Swapping side chains on a nanobody against a gp18 plug domain protein

Our target is a cyanophage baseplate Pam3 plug gp18 domain-containing protein from Alphaproteobacteria, with this sequence: MATIIPFNQSPTANFQFEATFDGKSYIVIVTWNLFGQRFYVNIYDTTGVLILSMPMIGSPDTKDISLTAGYFTTKLVYRVKSNNFEVI

Our binder is a nanobody, and it starts out as: QVQLQESGGGLVQAGGSLRLSCAASGSISNIFRMGWYRQAPGKEREFVAAIVDGVYKFYADSVKGRFTISRDNAKNTVYLQMNSLKPEDTAVYYCAVSSYRDSRKYYWGQGTQVTVSS

Modelled complex:
């Protein structure tokens, strides 16, 4: 069952949510990178250790481009059309 | 060489409060993560709280709602406000620091004793 997290941009705080990857809890924080002028997805363990950081690459409805590829078998996908994250 | 100066430990009755401080100085630059771990006799060192990039706060489940971590960025000092203390919070509390340059290398303080009497 996929978990859906609507993305909400805030002028005063970075967007964040808790998600389960490969059976463990993590904290996902979405930040705006001024130099690259794009969002980054940053995944921390529950103790605040950074696991990965990568650009928020969008997926079309028909293809999963996993933001966790190479680190987790659980996928994190950002759907451009619906403006949602999906944990698959 | 990084120097960590911890303070604020002591003896307190259950239900009481303490505030721990850890000041980082020396050759460390661009501090990324500051936090606290604790170790009770006969137990493994366990995570308590951390503040990352000066703003993102992380807590162990056992302390959520009771402990608050904060950082004075200008002084490279982290604080741990410990409220509603329980005897099971009794431990040596260690400050831990890492930098952006090598986030896997941790610098540890010498520890400060916190004892909570029933």
């Amino acid at each position: 069952m996929a978990t859906i997290i609507p993305f909400n941009q805030s002028p005063t705080a970075n967007f964040q949510f808790e998600a389960t990857f490969d059976g463990k809890s993590y904290i996902v924080i979405v930040t705006w990178n001024l130099f690259g002028q794009r969002f980054y997805v940053n995944i921390y363990d529950t103790t605040g250790v950074l696991i990965l950081s990568m650009p928020m690459i969008g997926s079309p409805d028909t293809k999963d481009i996993s933001l966790t590829a190479g680190y987790f078998t659980t996928k994190l996908v950002y759907r451009v059309k619906s403006n949602n994250f999906e944990v698959i | 060489q990084v120097q960590l100066q911890e303070s604020g430990g002591g003896l307190v009755q259950a239900g009481g409060s303490l505030r721990l401080s850890c000041a980082a100085s020396g050759s460390i630059s661009n501090i990324f993560r500051m936090g606290w771990y604790r170790q009770a006799p006969g137990k493994e060192r366990e995570f308590v709280a951390a503040i990352v990039d000066g703003v993102y706060k992380f807590y162990a489940d056992s302390v959520k709602g009771r402990f608050t971590i904060s950082r004075d960025n200008a002084k490279n000092t982290v604080y741990l406000q410990m409220n509603s203390l329980k005897p099971e919070d009794t431990a040596v509390y260690y400050c831990a620091v890492s930098s952006y340059r090598d986030s896997r290398k941790y610098y540890w303080g010498q520890g400060t004793q916190v004892t909570v009497s029933s």

Every structure and binding effect here comes from computation, with nothing measured. Residues are numbered straight along each chain, without an antibody numbering scheme.

The site combines target strands, carrying Ile27, Ile29, Thr31, Asn42, Tyr44 and Ser53, with loop residues Asn14 and Thr46 through Leu50. At the start, the binder's Arg33, in CDR1, hydrogen bonds to the backbone of target Thr47 and rests against Gly48. In CDR2, Val52 meets target Tyr44 and Gly48, Tyr56 lies against target Asn14 and Ile29, hydrogen bonding to the former, and Phe58 spans target Ile27, Tyr44 and Thr46 through Gly48. Framework Phe47 leans on target Thr47.

All swaps are in the binder. Each variant is built from and compared with the reference, our best design so far.

Once we change phenylalanine 32 to aspartate and phenylalanine 58 to methionine, the predicted interaction weakens sharply. No reliable bound arrangement emerges. Phe32 only grazes target Tyr44 and Leu50, but Phe58 covers a broad patch that a flexible methionine may fill poorly. Either swap could be responsible.

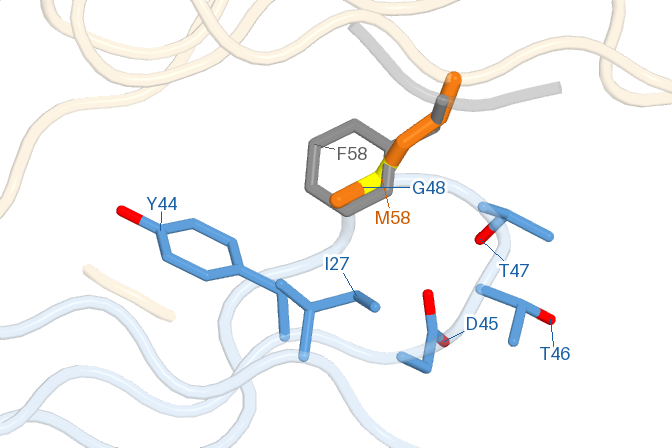
Phenylalanine 58 to methionine near target Ile27, Tyr44 and Thr47, with the old side chain gray, the new one orange and target residues blue. Dashes in these pictures mark polar contacts in a single prediction; some don't hold up in repeat predictions, and the text doesn't count them.

The variant with arginine 33 to leucine, valine 52 to glutamate, phenylalanine 58 to methionine and tyrosine 106 to alanine is expected to bind far less tightly than the reference. It cannot be placed with confidence. Leucine's side chain cannot hydrogen bond to target Thr47, and glutamate brings a charge to where valine fits against target Tyr44 and Gly48, both plausible costs.

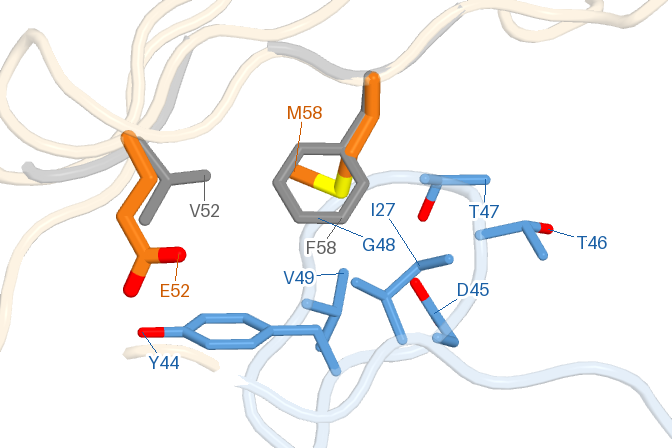
Phenylalanine 58 to methionine and valine 52 to glutamate, laid onto the earlier pose beside target Ile27, Tyr44 and Gly48.

Arginine 33 to glutamine with valine 52 to serine gives a large predicted loss in affinity. Again the binding position is uncertain, even with Phe58 intact. Glutamine may be too short to reach the backbone of target Thr47, while serine offers Tyr44 less nonpolar surface than valine does.

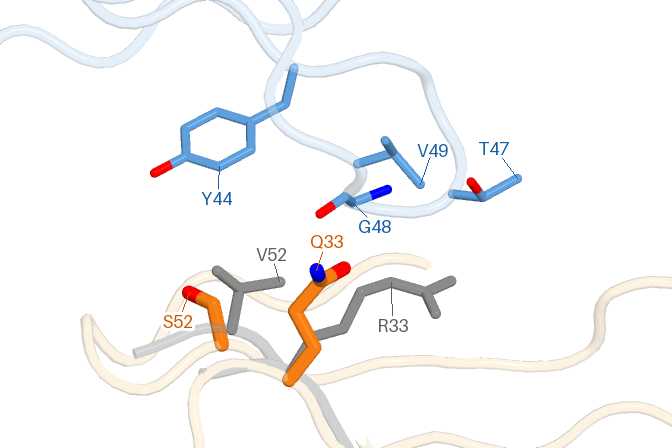
Arginine 33 to glutamine and valine 52 to serine, overlaid on the earlier pose near target Tyr44, Thr47 and Gly48.

Once we introduce valine 55 to arginine and tyrosine 56 to phenylalanine, the modelled interaction strengthens. Phe56 gives up the hydrogen bond to target Asn14 but stays against Asn14 and Ile29 and adds Thr31. Arg55 brushes target Asn14 and Thr31, where valine makes no lasting contact. The hydroxyl at 56 thus seems dispensable, though the swaps share the credit. This becomes our reference.

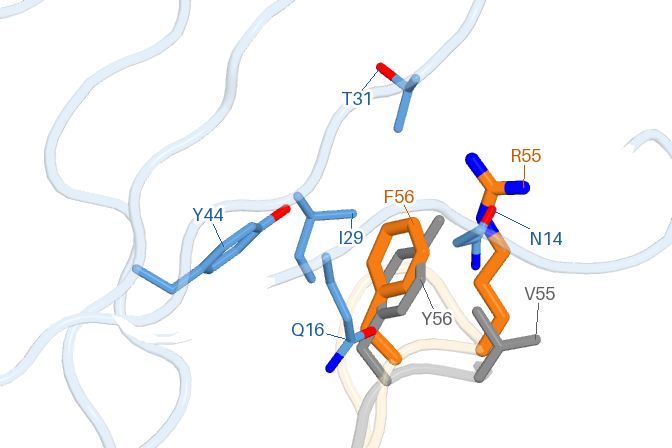
Tyrosine 56 to phenylalanine and valine 55 to arginine, with target Asn14, Ile29 and Thr31.

Combining phenylalanine 32 to serine, phenylalanine 56 to proline, phenylalanine 58 to glycine and serine 103 to glycine should make binding much weaker. No convincing complex forms. The lost rings cover target Tyr44, Leu50, Ile27 and Ile29 in the reference, so much of the nonpolar interface presumably goes with them.

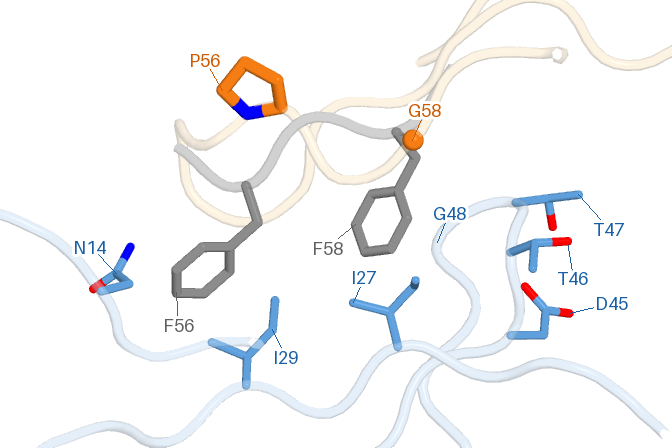
Phenylalanine 58 to glycine and phenylalanine 56 to proline, set on the earlier pose by target Asn14, Ile27 and Ile29.

For aspartate 53 to phenylalanine with serine 103 to proline, we compute a large drop in affinity. The model settles on no trustworthy pose. Asp53 has no persistent partner and Ser103, in CDR3, just skims target Val49 and Leu50, so the contacts don't explain this.

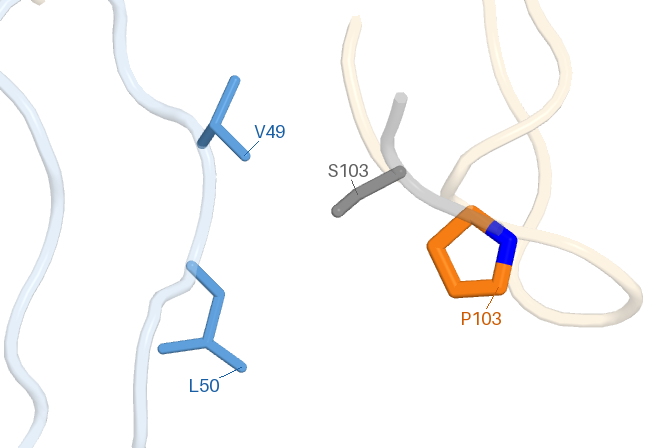
Serine 103 to proline, laid onto the earlier pose next to target Val49 and Leu50.

With phenylalanine 58 to alanine, serine 103 to glutamate, arginine 104 to glutamate and tyrosine 106 to phenylalanine, the predicted interaction weakens greatly. We get no dependable placement. The three CDR3 residues contribute little contact beforehand, so the likeliest cause is stripping the ring from target Ile27 and Tyr44, although the added negative charge could matter too.

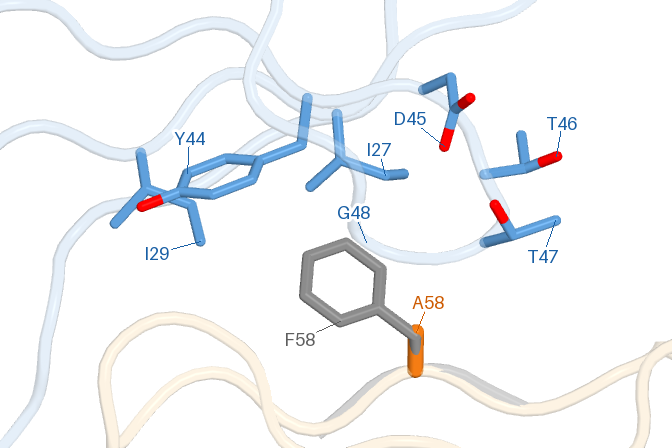
Phenylalanine 58 to alanine, overlaid on the earlier pose among target Ile27, Tyr44 and Thr47.

The phenylalanine 56 to glycine and tyrosine 106 to tryptophan variant should bind less tightly than the reference. Gly56 only grazes target Gln16 and Ile29, and Trp106 trades a faint touch on target Val49 for one on Thr47. The binder's Arg55 settles against target Asn14, and its Lys57 backbone hydrogen bonds to Gln16, but these apparently cannot make up for the ring.

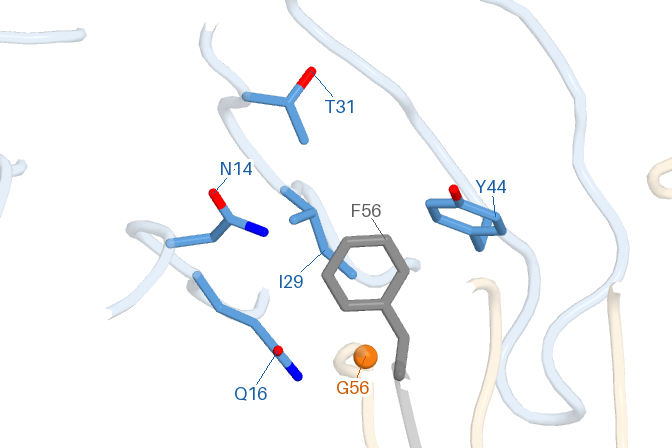
Phenylalanine 56 to glycine, with target Asn14, Gln16, Ile29 and Thr31.

Taking arginine 33 to asparagine, phenylalanine 58 to tyrosine, arginine 104 to glutamine and tyrosine 106 to proline brings a steep loss in computed affinity. The bound arrangement is unresolved. Short asparagine may miss the backbone of target Thr47, and a hydroxyl may crowd the patch around Ile27, but we cannot separate these effects.

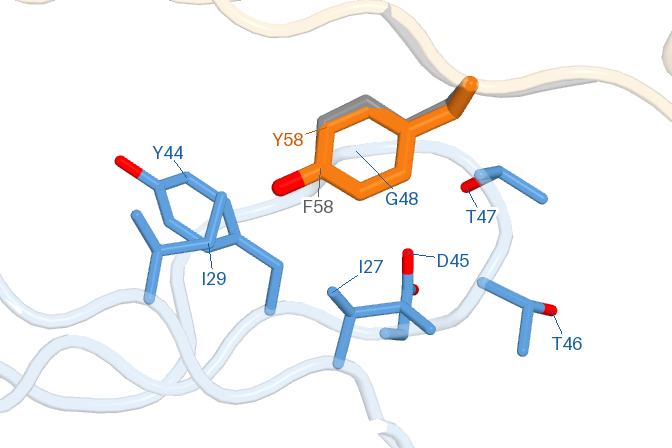
Phenylalanine 58 to tyrosine, set on the earlier pose near target Ile27, Tyr44 and Thr47.

Once phenylalanine 32 to tyrosine and arginine 33 to tyrosine go in, the modelled interaction weakens. Tyr33 keeps a hydrogen bond to the backbone of target Thr47 and lies against Gly48 instead of Val49, so another long donor can reach this loop. Tyr32 only brushes target Tyr44 and Leu50, where phenylalanine sits snugly, and that loosening may contribute.

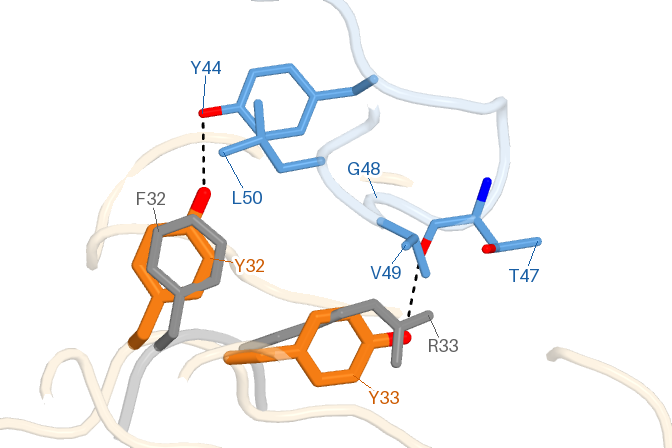
Arginine 33 to tyrosine and phenylalanine 32 to tyrosine, with target Tyr44, Thr47, Gly48 and Leu50.

Arginine 33 to leucine with phenylalanine 56 to glutamine is expected to bind far more weakly. No credible pose results. The pair removes the donor to target Thr47 and puts a polar amide by Ile29, probably undermining both sides of the site at once.

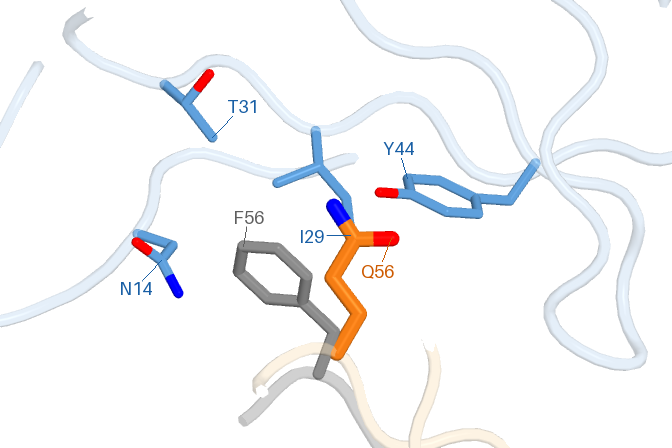
Phenylalanine 56 to glutamine, laid onto the earlier pose by target Asn14, Ile29 and Thr31.

Valine 52 to phenylalanine, phenylalanine 56 to valine, arginine 104 to leucine and tyrosine 106 to tryptophan together give a large predicted loss in affinity. The binder has no assured position. A ring may be too bulky for the space against target Tyr44 and Gly48, while valine may cover too little of Ile29.

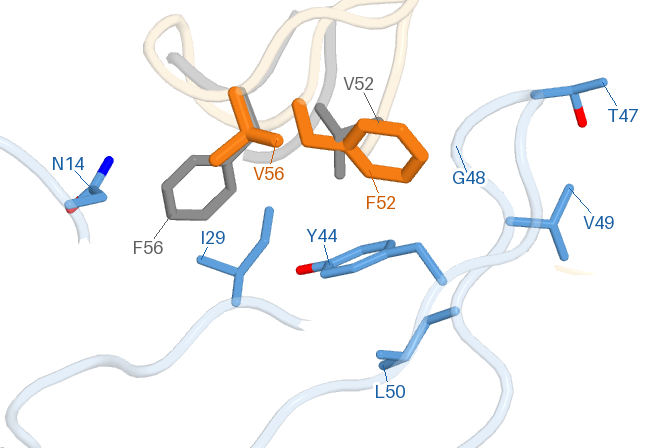
Phenylalanine 56 to valine and valine 52 to phenylalanine, overlaid on the earlier pose near target Ile29, Tyr44 and Gly48.

With serine 103 to valine and arginine 104 to tyrosine, the predicted interaction stays about the same. Val103 skims target Leu50. Tyr104 hydrogen bonds to that residue's backbone, where arginine has no steady partner, and the binder's Arg33 gains a bond to the backbone of target Gly48. Extra hydrogen bonds need not bring a gain, perhaps because they replace bonds to water. We keep the reference.

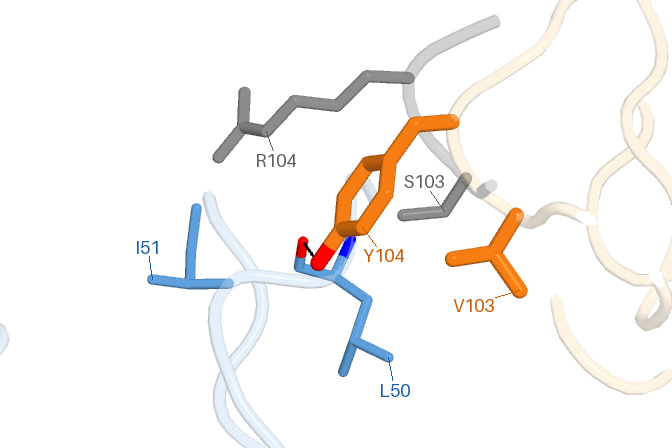
Arginine 104 to tyrosine and serine 103 to valine, with the old binder laid onto the new pose beside target Leu50 and Ile51.

The arginine 33 to glutamine and phenylalanine 56 to methionine variant should bind much less tightly. Its placement is unreliable. Methionine is nonpolar but lacks a flat face for target Ile29, and glutamine may again fall short of Thr47.

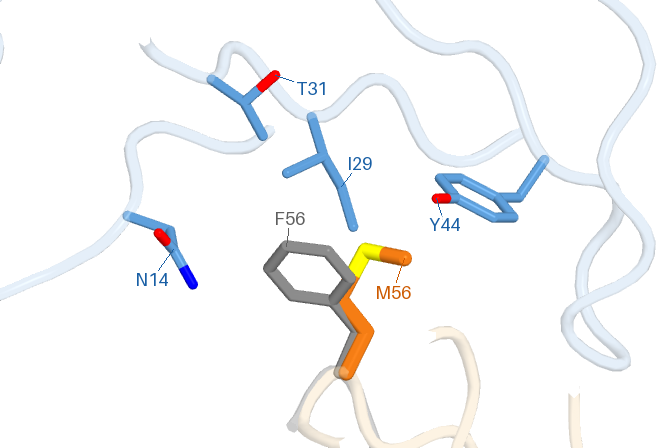
Phenylalanine 56 to methionine, set on the earlier pose by target Asn14, Ile29 and Thr31.

For arginine 55 to proline with tyrosine 106 to leucine, we compute a loss in affinity. The light touches of Arg55 on target Asn14 and Thr31, and of Tyr106 on target Val49, disappear. These edge contacts may count for something, or proline may distort CDR2.

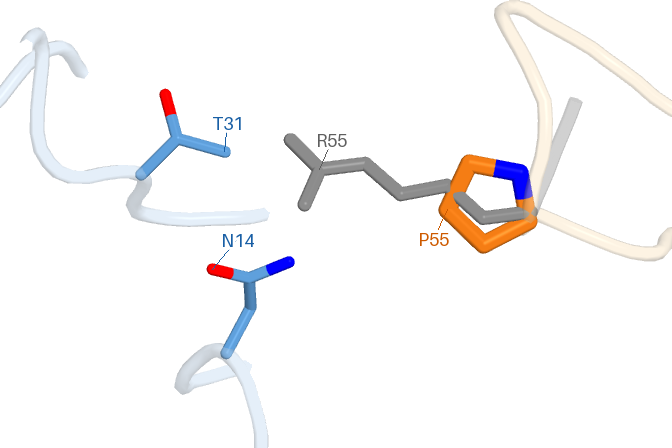
Arginine 55 to proline, with target Asn14 and Thr31.

Once we make arginine 33 to tyrosine, phenylalanine 56 to leucine, phenylalanine 58 to tyrosine and tyrosine 106 to arginine, the modelled interaction weakens drastically. No firm pose emerges. Since Tyr33 allows a pose in an earlier variant, suspicion leans toward the other swaps, particularly those over target Ile27 and Ile29.

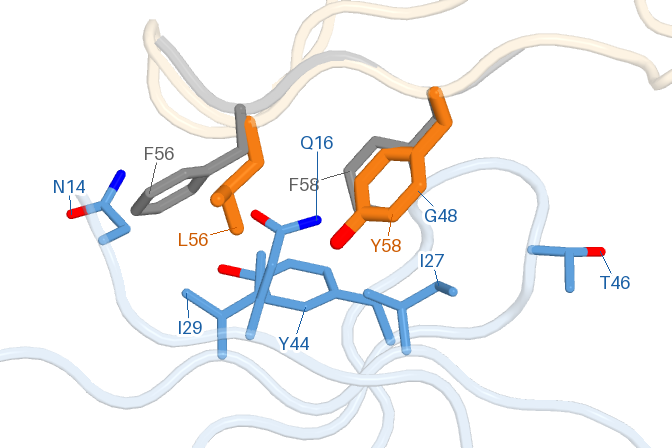
Phenylalanine 58 to tyrosine and phenylalanine 56 to leucine, laid onto the earlier pose near target Ile27, Ile29 and Tyr44.

The variant with phenylalanine 32 to histidine, aspartate 53 to phenylalanine, serine 103 to proline and arginine 104 to aspartate should bind more tightly than the reference. His32 leaves target Leu50 but stays against Tyr44 and now hydrogen bonds to it. Phe53 covers target Thr31 and Asn42, Pro103 rests on target Leu50, and Asp104 has no regular partner. Meanwhile the binder's Arg33 presses on target Gly48 and bonds to its backbone, Arg55 bonds to target Asn14, and Phe56 lets go of Thr31.

Remember that Phe53 and Pro103 on their own give a large predicted loss. The difference lies at 32, 104 or both, and histidine's new bond is a plausible explanation. We carry all four swaps forward.

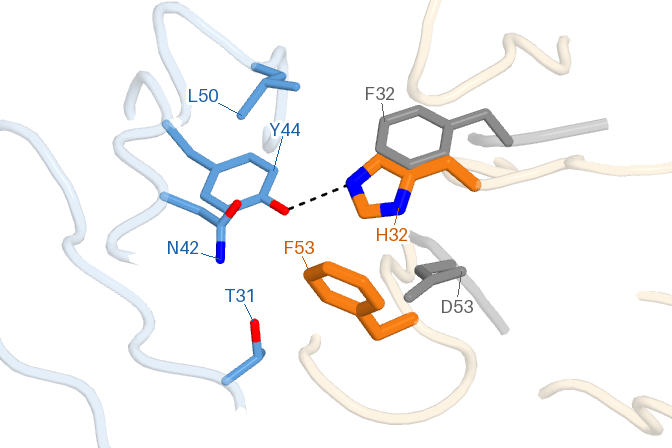
Phenylalanine 32 to histidine and aspartate 53 to phenylalanine, with target Thr31, Asn42, Tyr44 and Leu50.

Aspartate 104 to arginine with tyrosine 106 to phenylalanine gives a predicted gain in affinity. The restored Arg104 brushes target Val49 and Ile51, and Phe106 sits firmly on Val49, which tyrosine only grazes, though the binder's Tyr100 loses its packing against target Asn42. A plain ring plausibly suits that valine, but neither swap is isolated. Both are kept, and we see that the Phe53 and Pro103 pair does not require Asp104.

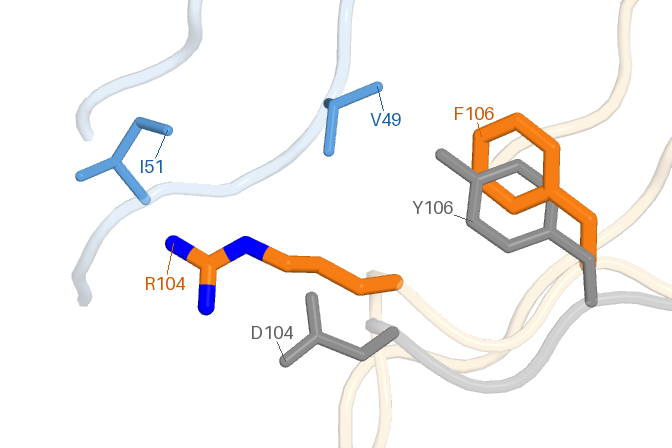
Tyrosine 106 to phenylalanine and aspartate 104 to arginine, with target Val49 and Ile51.

That is our best design overall, with a confidently modelled interface and far better predicted binding than the start. It carries His32, Phe53, Arg55, Phe56, Pro103 and Phe106, and reads: QVQLQESGGGLVQAGGSLRLSCAASGSISNIHRMGWYRQAPGKEREFVAAIVFGRFKFYADSVKGRFTISRDNAKNTVYLQMNSLKPEDTAVYYCAVSSYRDPRKFYWGQGTQVTVSS

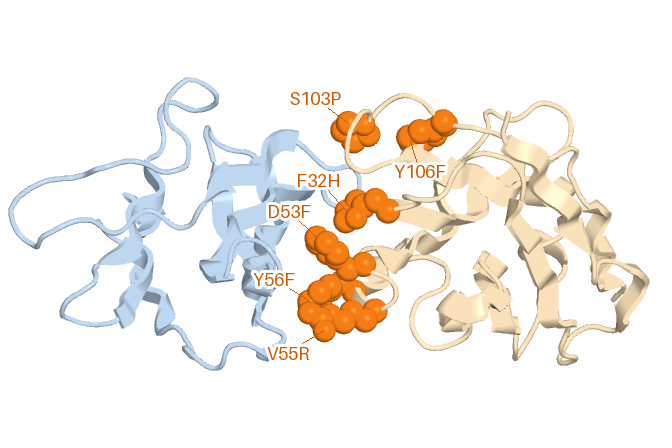
The whole final complex, with the target pale blue, the binder pale orange and side chains that differ from the start as orange spheres.

So what does this target want? The predictions favor phenylalanine at binder positions 56 and 58, over target Ile29, Ile27 and Tyr44, with compact Val52 against Tyr44 and Gly48. They favor a long hydrogen bond donor at 33, preferably arginine, for the exposed backbone of target Thr47 and Gly48, with framework Phe47 alongside.

Around that core, they favor histidine at 32 for target Tyr44, arginine at 55 for target Asn14, and nonpolar side chains at 53, 103 and 106 for target Thr31, Leu50 and Val49, respectively. The binder's unchanged Tyr100 supplies hydrogen bonds to target Asn42 and Ser53.

They discourage replacing Arg33, Val52 or Phe58, or removing the ring at 56, since every variant that does so is predicted to bind worse, though always with several swaps at once. And they caution against moving Phe53 and Pro103 into a design on their own, because here that pair comes out ahead only in designs that also carry His32.